# Reading an interface one substitution at a time

A glutamate stands amid a run of alanines on the helical face of our target, a DUF3077 domain-containing protein from Pseudomonas. A 91-residue minibinder is modelled against this face through its second and third helices.

Target sequence: MNAHVKLNAAIATTTETCAFLMLPGGGHLLETKDACEMKTSLEVASSLAEGVRLFAQRLADDINDGGFVHLDEMKALSFCAEAAAAITTSVSRSIPEPDNAAD

Starting binder: SETQKELLKERLDELSEASDDPDAAALAILRIIVAAAAAAFDEDGKGDLSPDDAQEFSQKLTKLVDAFDAGDKDLFKATLKKMQDLLDSIN

This is the structural model for those sequences.
Amino acid sequence: MNAHVKLNAAIATTTETCAFLMLPGGGHLLETKDACEMKTSLEVASSLAEGVRLFAQRLADDINDGGFVHLDEMKALSFCAEAAAAITTSVSRSIPEPDNAAD
Amino acid sequence: SETQKELLKERLDELSEASDDPDAAALAILRIIVAAAAAAFDEDGKGDLSPDDAQEFSQKLTKLVDAFDAGDKDLFKATLKKMQDLLDSIN
Repeated sequence: MNAHVKLNAAIATTTETCAFLMLPGGGHLLETKDACEMKTSLEVASSLAEGVRLFAQRLADDINDGGFVHLDEMKALSFCAEAAAAITTSVSRSIPEPDNAAD
Repeated sequence: SETQKELLKERLDELSEASDDPDAAALAILRIIVAAAAAAFDEDGKGDLSPDDAQEFSQKLTKLVDAFDAGDKDLFKATLKKMQDLLDSIN
């Protein structure tokens, strides 16, 4: 096994920081930590997206059954979606997209 | 693929049509949130939204929800239009 290939794969497995959760005055409250393992980061993003899907279904069922959805619950789900996007972007930024990506 | 972008466009249209009914608007927003989370996750940026575009959409979605909560109709309409324009710019 080639040592150069192993070193390049290890370098490619870490993430870049990505800021999220914009404050009303500008700037961001949170950022992803750089140099995280990409596989672990994507597993977290996947868990967040699945959680959003499942919890949103419960809220929709409550509305359809004549219940109420508190706006803070929607904000919490929106935060989870934004966090998943930031994590995915933190992975993507460390892997430049080639010109032939359309294939 | 194009189905993610077209799904998000459909969800934004549903919200635009539902804005006078708080329960319908809440349902439409929940469906947008689910679709945005799915688009943000999709497969190493090989979907029809780049990772940066998906992140921008999700950031605008958070602002849209905040504007909805605050009753800020001008910000809500402006943000919704920017989200629609973002999707229209992606081919």

Every structure and change in binding here comes from calculation, not experiment. Each variant is compared with its parent, the best design so far. All substitutions are in the binder, and target residues are marked as such.

## Glutamate in place of both Leu30 and Val65

Leu30 in helix 2 rests on target Ala56, Leu59 and Ala60, and Val65 in helix 3 on target Met74 and Lys75. Can these positions take a charge?

Result: Predicted affinity is far lower, and no reliable pose emerges. Burying carboxylates against largely nonpolar surface is probably costly, though either substitution could be responsible.

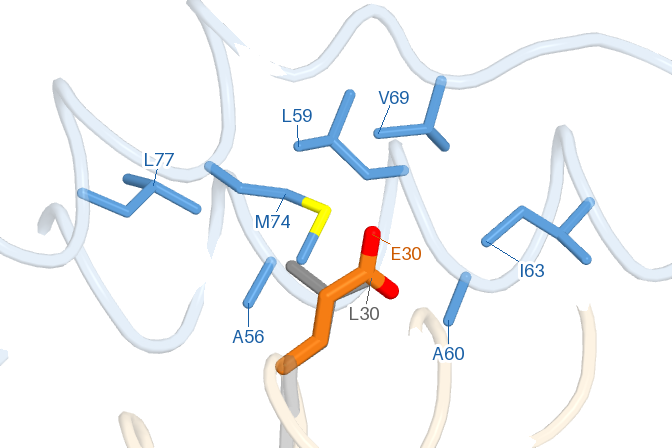
Glutamate (orange) in place of Leu30 (gray), overlaid on the parent's pose near target Ala56, Leu59 and Ala60 (blue). These views use one predicted model apiece and draw its polar contacts as dashes; the text counts only contacts that most of the models share.

## Alanine in place of Ser58

Ser58 in helix 3 lies against target Glu82. What happens without its hydroxyl?

Result: Predicted affinity is lower. The pose is uncertain, so contacts offer no explanation.

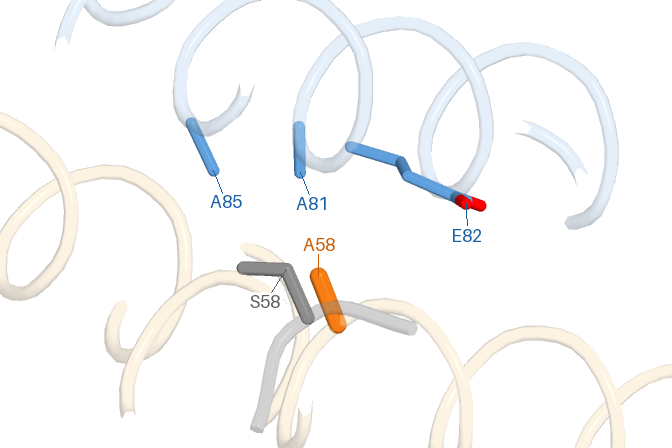
Alanine in place of Ser58, near target Glu82.

## Asparagine in place of Asp69

Asp69 in helix 3 touches target Leu71 and forms a salt bridge with target Lys75. Will a neutral look-alike serve?

Result: The variant has lower predicted affinity and no dependable pose. Losing the charge pair is a plausible cause.

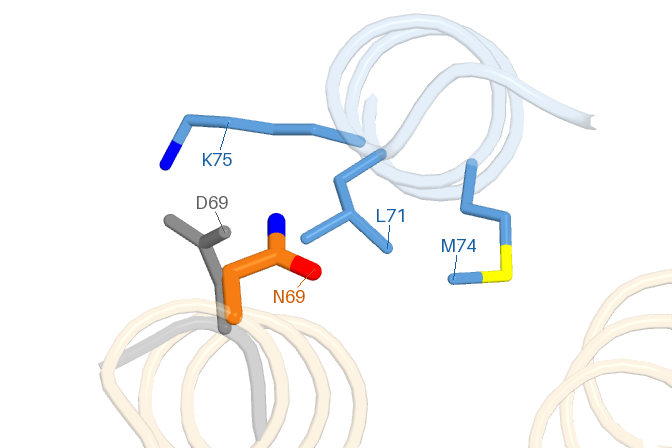
Asparagine in place of Asp69, near target Leu71 and Lys75.

## Glutamate in place of Asp52

Asp52 in helix 3 forms a salt bridge with target Arg93. What does one more methylene do?

Result: Predicted affinity is higher, and this variant becomes the parent. Glu52 gives up the bridge and leans on target Thr89. The extra reach may improve packing, but the contacts do not fully explain the gain.

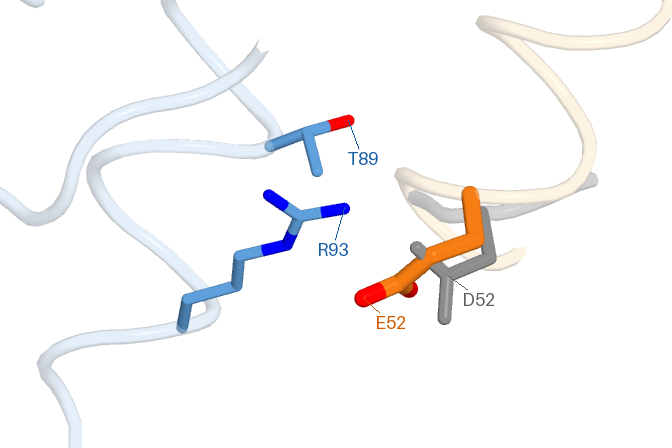
Glutamate in place of Asp52, near target Thr89 and Arg93.

## Phenylalanine in place of Ala26, tyrosine in place of Leu27

In helix 2, Ala26 grazes target Ile63 and Met74, while Leu27 meets target Ala60, Ile63 and Asn64. Is there room for two rings?

Result: Predicted affinity is far lower, without a trustworthy pose. One or both rings may crowd the helices apart.

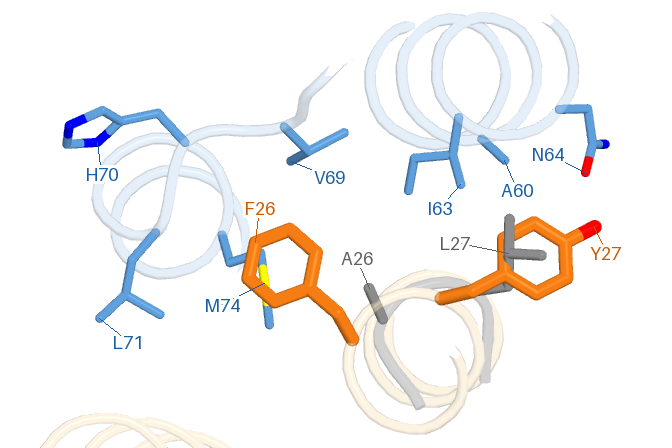
Phenylalanine in place of Ala26 and tyrosine in place of Leu27, near target Ile63 and Met74.

## Lysine in place of Leu27, leucine in place of Ala40, isoleucine in place of Thr62

Leu27 covers target Ala60, Ile63 and Asn64. Ala40 in helix 2 touches target Ala84 and Ala85, with a backbone hydrogen bond to target Thr88. Thr62 in helix 3 hydrogen-bonds to target Glu82. How does this combination fare?

Result: The binder cannot be placed with confidence, and predicted affinity is far lower. Added charge, added bulk and a missing hydroxyl are all suspects.

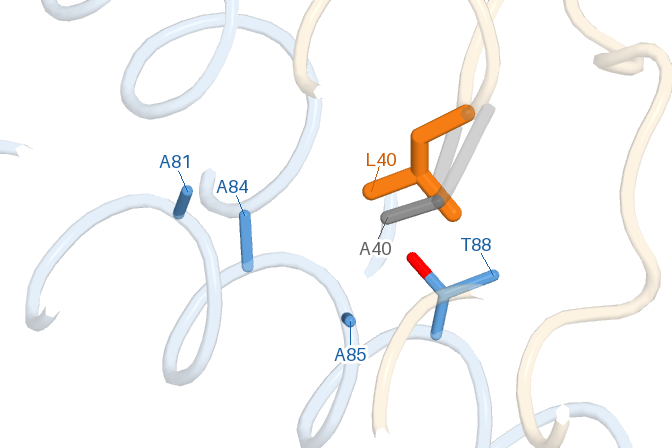
Leucine in place of Ala40, near target Ala84, Ala85 and Thr88.

## Methionine in place of Ala40, threonine in place of Asp69

Ala40 sits close to target Ala84, Ala85 and Thr88, and Asp69 pairs with target Lys75. Do longer and shorter side chains, respectively, suit them?

Result: Predicted affinity is lower. Met40 keeps only target Ala85, and both Thr69 and the unchanged Asp66 lack the parent's bridges to target Lys75. Either loss could matter.

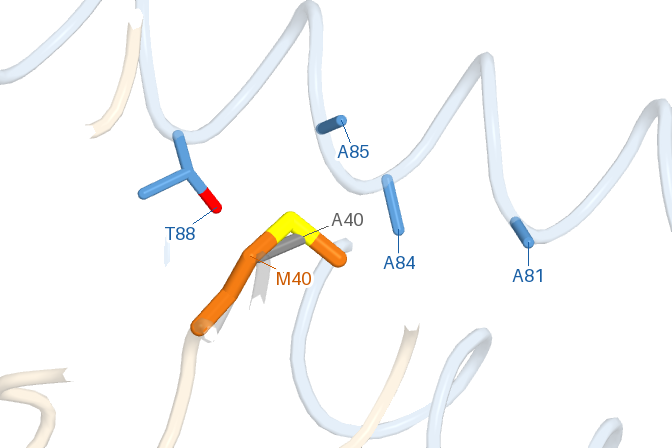
Methionine in place of Ala40, near target Ala85 and Thr88.

## Isoleucine in place of Ala26

Ala26 only brushes target Ile63 and Met74. Is the gap worth filling?

Result: Predicted affinity comes out lower. Ile26 reaches both, but binder Asp23, Ile33 and Ala37 each lose a contact while others form. The bulk seems to shift helix 2.

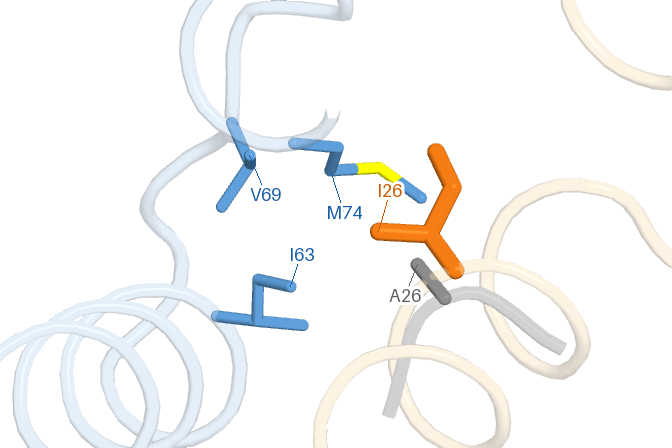
Isoleucine in place of Ala26, near target Ile63 and Met74.

## Glutamate in place of Ala38, asparagine in place of Ala54, alanine in place of Ser58

Ala38 in helix 2 has no lasting partner, Ala54 in helix 3 skims target Ala85, and Ser58 meets target Glu82. What do the three substitutions do together?

Result: Predicted affinity is higher, giving a new parent. Glu38 forms a salt bridge with target Arg53, while positions 54 and 58 keep their contacts. The bridge may help, but is not tested alone. Ala58, unfavorable by itself earlier, is accommodated here.

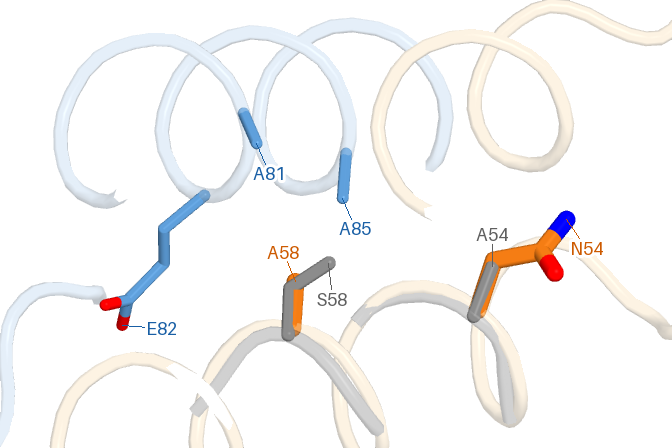
Asparagine in place of Ala54 and alanine in place of Ser58, near target Glu82 and Ala85.

## Isoleucine in place of both Ala40 and Asp44, glutamate in place of Gln59

Ala40 adjoins target Ala84, Ala85 and Thr88. Asp44, in a loop, has no steady contact. Gln59 in helix 3 touches target Met22 and hydrogen-bonds to target His28. Which way does the prediction move?

Result: Predicted affinity is lower. Ile40 touches four target alanines but loses the backbone bond, Ile44 reaches target Ser46 and Thr88, and Glu59 trades target Met22 for Glu82. Crowding or neighboring acids may outweigh the added packing.

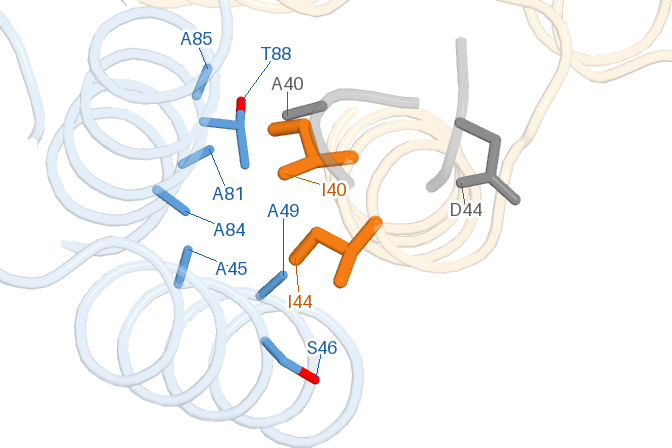
Isoleucine in place of Ala40 and Asp44, near target Ser46, Ala84 and Thr88.

## Lysine in place of Phe41, isoleucine in place of Asp44

Phe41 in helix 2 lies on target Leu42 and Ser46, while Asp44 has no regular partner. What if the charged and nonpolar roles are exchanged?

Result: This variant has higher predicted affinity and becomes the parent. Lys41 lies along target Ser46 and Ala49, and Ile44 now covers target Val91 and Ser92. That added nonpolar contact may offset binder Glu38 approaching target Glu50, although neither substitution earns sole credit.

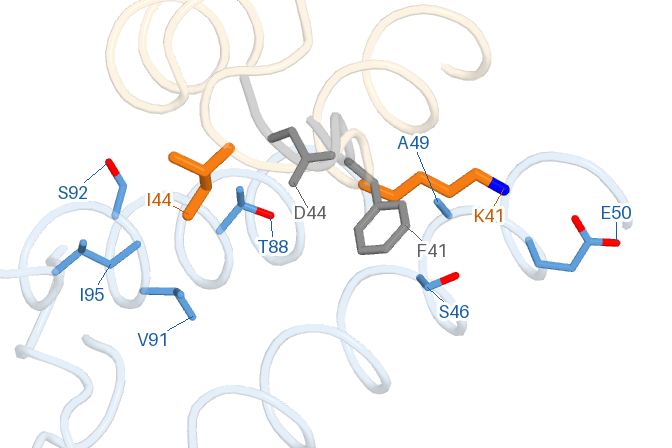
Lysine in place of Phe41 and isoleucine in place of Asp44, near target Ser46, Ala49, Val91 and Ser92.

## Methionine in place of Leu27, glutamate in place of Gln55

Leu27 contacts target Ala60 and Ile63. Gln55 in helix 3 rests on target Ala85 and Ala86, hydrogen-bonding to target Thr89 and the Ala19 backbone. Are similar sizes enough?

Result: Predicted affinity is far lower. Met27 keeps its partners, but Glu55 loses both hydrogen bonds and sits near target Glu82. The acid, unable to donate as an amide does, is the likelier cause.

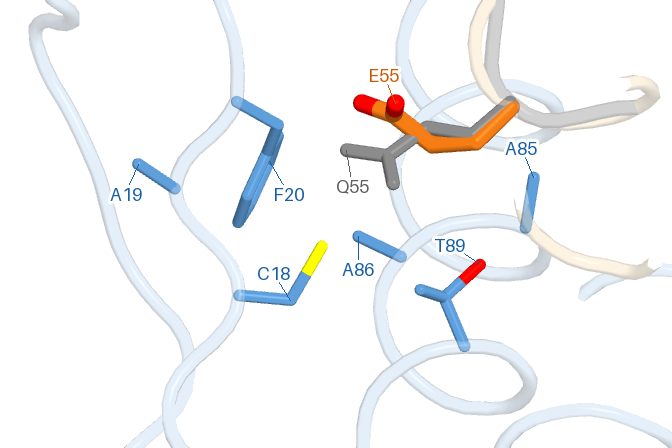
Glutamate in place of Gln55, near target Ala19, Ala85 and Thr89.

## Glycine in place of Ile33, isoleucine in place of Val34, glutamate in place of Gln59

In helix 2, Ile33 meets target Leu77 and Ser78, and Val34 meets target Arg53. Gln59 touches target Met22. How does the interface respond?

Result: Far lower predicted affinity follows. Gly33 loses both partners, Ile34 moves to target Ala56 and Gln57, and Glu59 bonds to target His28 but nears target Glu82. Glycine may leave a hollow and loosen the helix, compounding any repulsion.

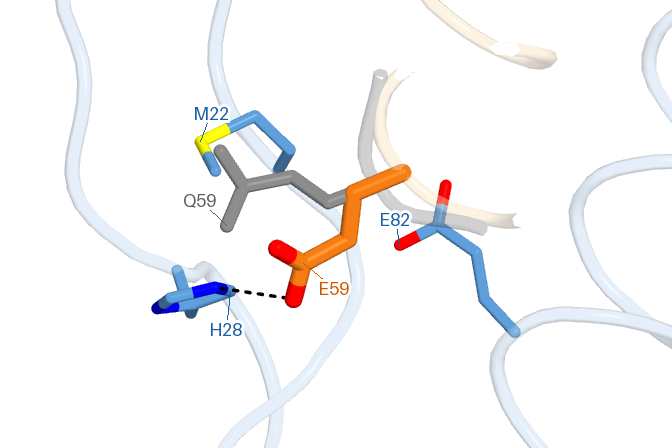
Glutamate in place of Gln59, near target Met22, His28 and Glu82.

## Glutamine in place of Lys41, aspartate in place of Glu52, glutamate in place of Gln59

Lys41 touches target Ser46 and Ala49, Glu52 target Thr89, and Gln59 target Met22. What comes of this polar reshuffle?

Result: Predicted affinity is lower, even though Gln41 hydrogen-bonds to target Ser46, Asp52 regains target Arg93 and Glu59 bonds to target His28. Aspartate was already the weaker choice at 52, and Glu59 again approaches target Glu82, so both may contribute.

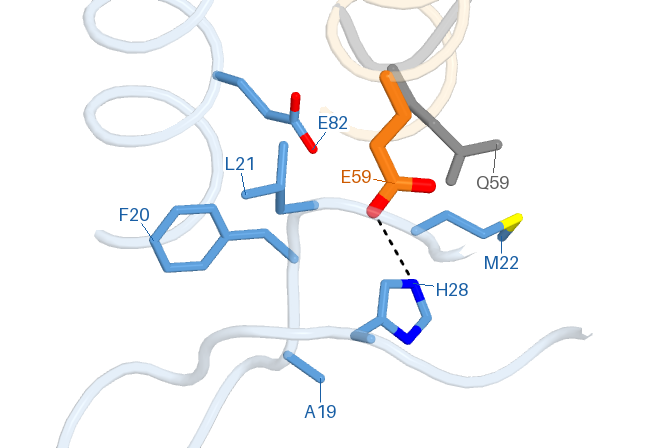
Glutamate in place of Gln59, with target Met22, His28 and Glu82.

## Arginine in place of Glu52, glutamate in place of Asp66

Glu52 leans on target Thr89, and Asp66 in helix 3 pairs with target Lys75. Do longer side chains suit them?

Result: The pair gives lower predicted affinity. Both new residues scarcely reach those partners, so lost packing and a lost salt bridge are plausible reasons.

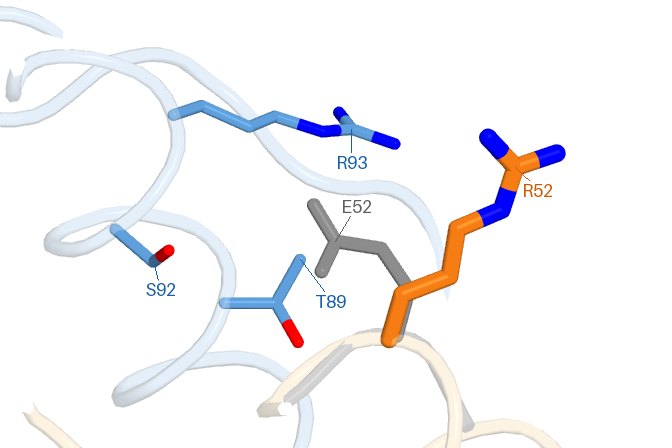
Arginine in place of Glu52, near target Thr89 and Arg93.

## Alanine in place of Leu27, asparagine in place of Ile44

Leu27 covers target Ala60 and Ile63, and Ile44 covers target Val91 and Ser92. How much does their nonpolar surface matter?

Result: Predicted affinity is far lower. Ala27 retains only target Ile63, and Asn44 has no lasting contact. The binder probably loses grip at both ends of helix 2.

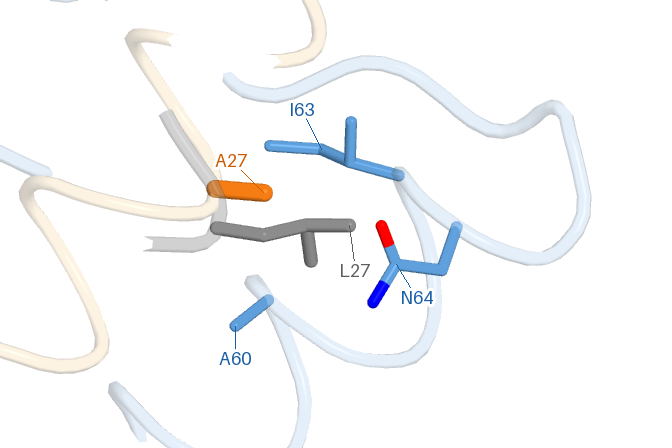
Alanine in place of Leu27, near target Ala60 and Ile63.

## Isoleucine in place of Val34

Val34 rests against target Arg53. What difference does one carbon make?

Result: Predicted affinity is lower. Ile34 shifts to target Ala56 and Gln57, while binder Asp23, Ile33 and Ala37 each lose a contact. Even this addition appears to unseat helix 2.

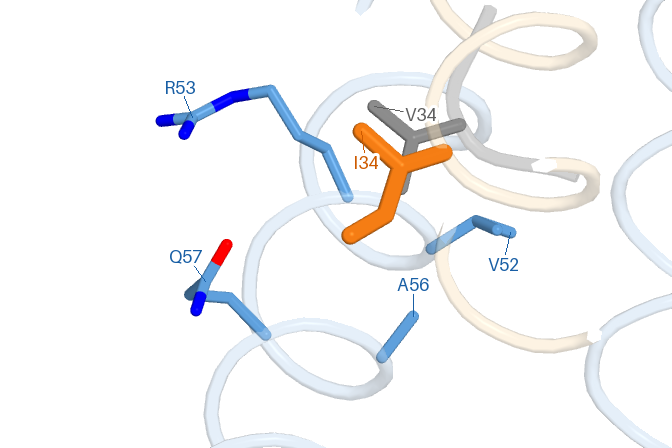
Isoleucine in place of Val34, near target Arg53, Ala56 and Gln57.

## What this target wants

The best design carries Glu38, Lys41, Ile44, Glu52, Asn54 and Ala58. Its modelled interface is confident, and its predicted affinity is far higher than the starting binder's.

Final binder: SETQKELLKERLDELSEASDDPDAAALAILRIIVAAAEAAKDEIGKGDLSPEDNQEFAQKLTKLVDAFDAGDKDLFKATLKKMQDLLDSIN

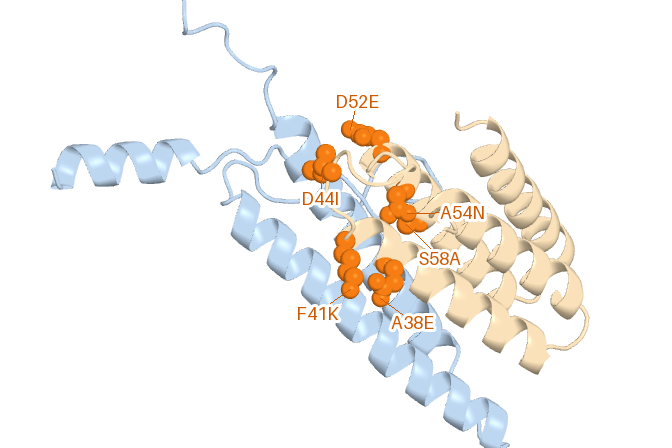
The final complex, with target in pale blue, binder in pale orange and substituted side chains as orange spheres.

The predictions favor a closely fitted aliphatic face on the binder: Leu27, Leu30 and Ile33 against the target's nonpolar patch from Ala56 to Leu77, Val65 on target Met74, and Ile44, alongside Lys41, reaching target Val91. Ala26, Val34 and Ala40 are best left at their present size.

Along helix 3, they favor glutamate at 52 on target Thr89, neutral amides at 55 and 59, a hydroxyl at 62 for target Glu82, and aspartates at 66 and 69 for target Lys75. Many of these preferences come from combined substitutions and remain tentative.

They disfavor charges in the nonpolar patch, acids beside target Glu82, trimmed anchors, and bulk that gains a local contact while displacing the helix.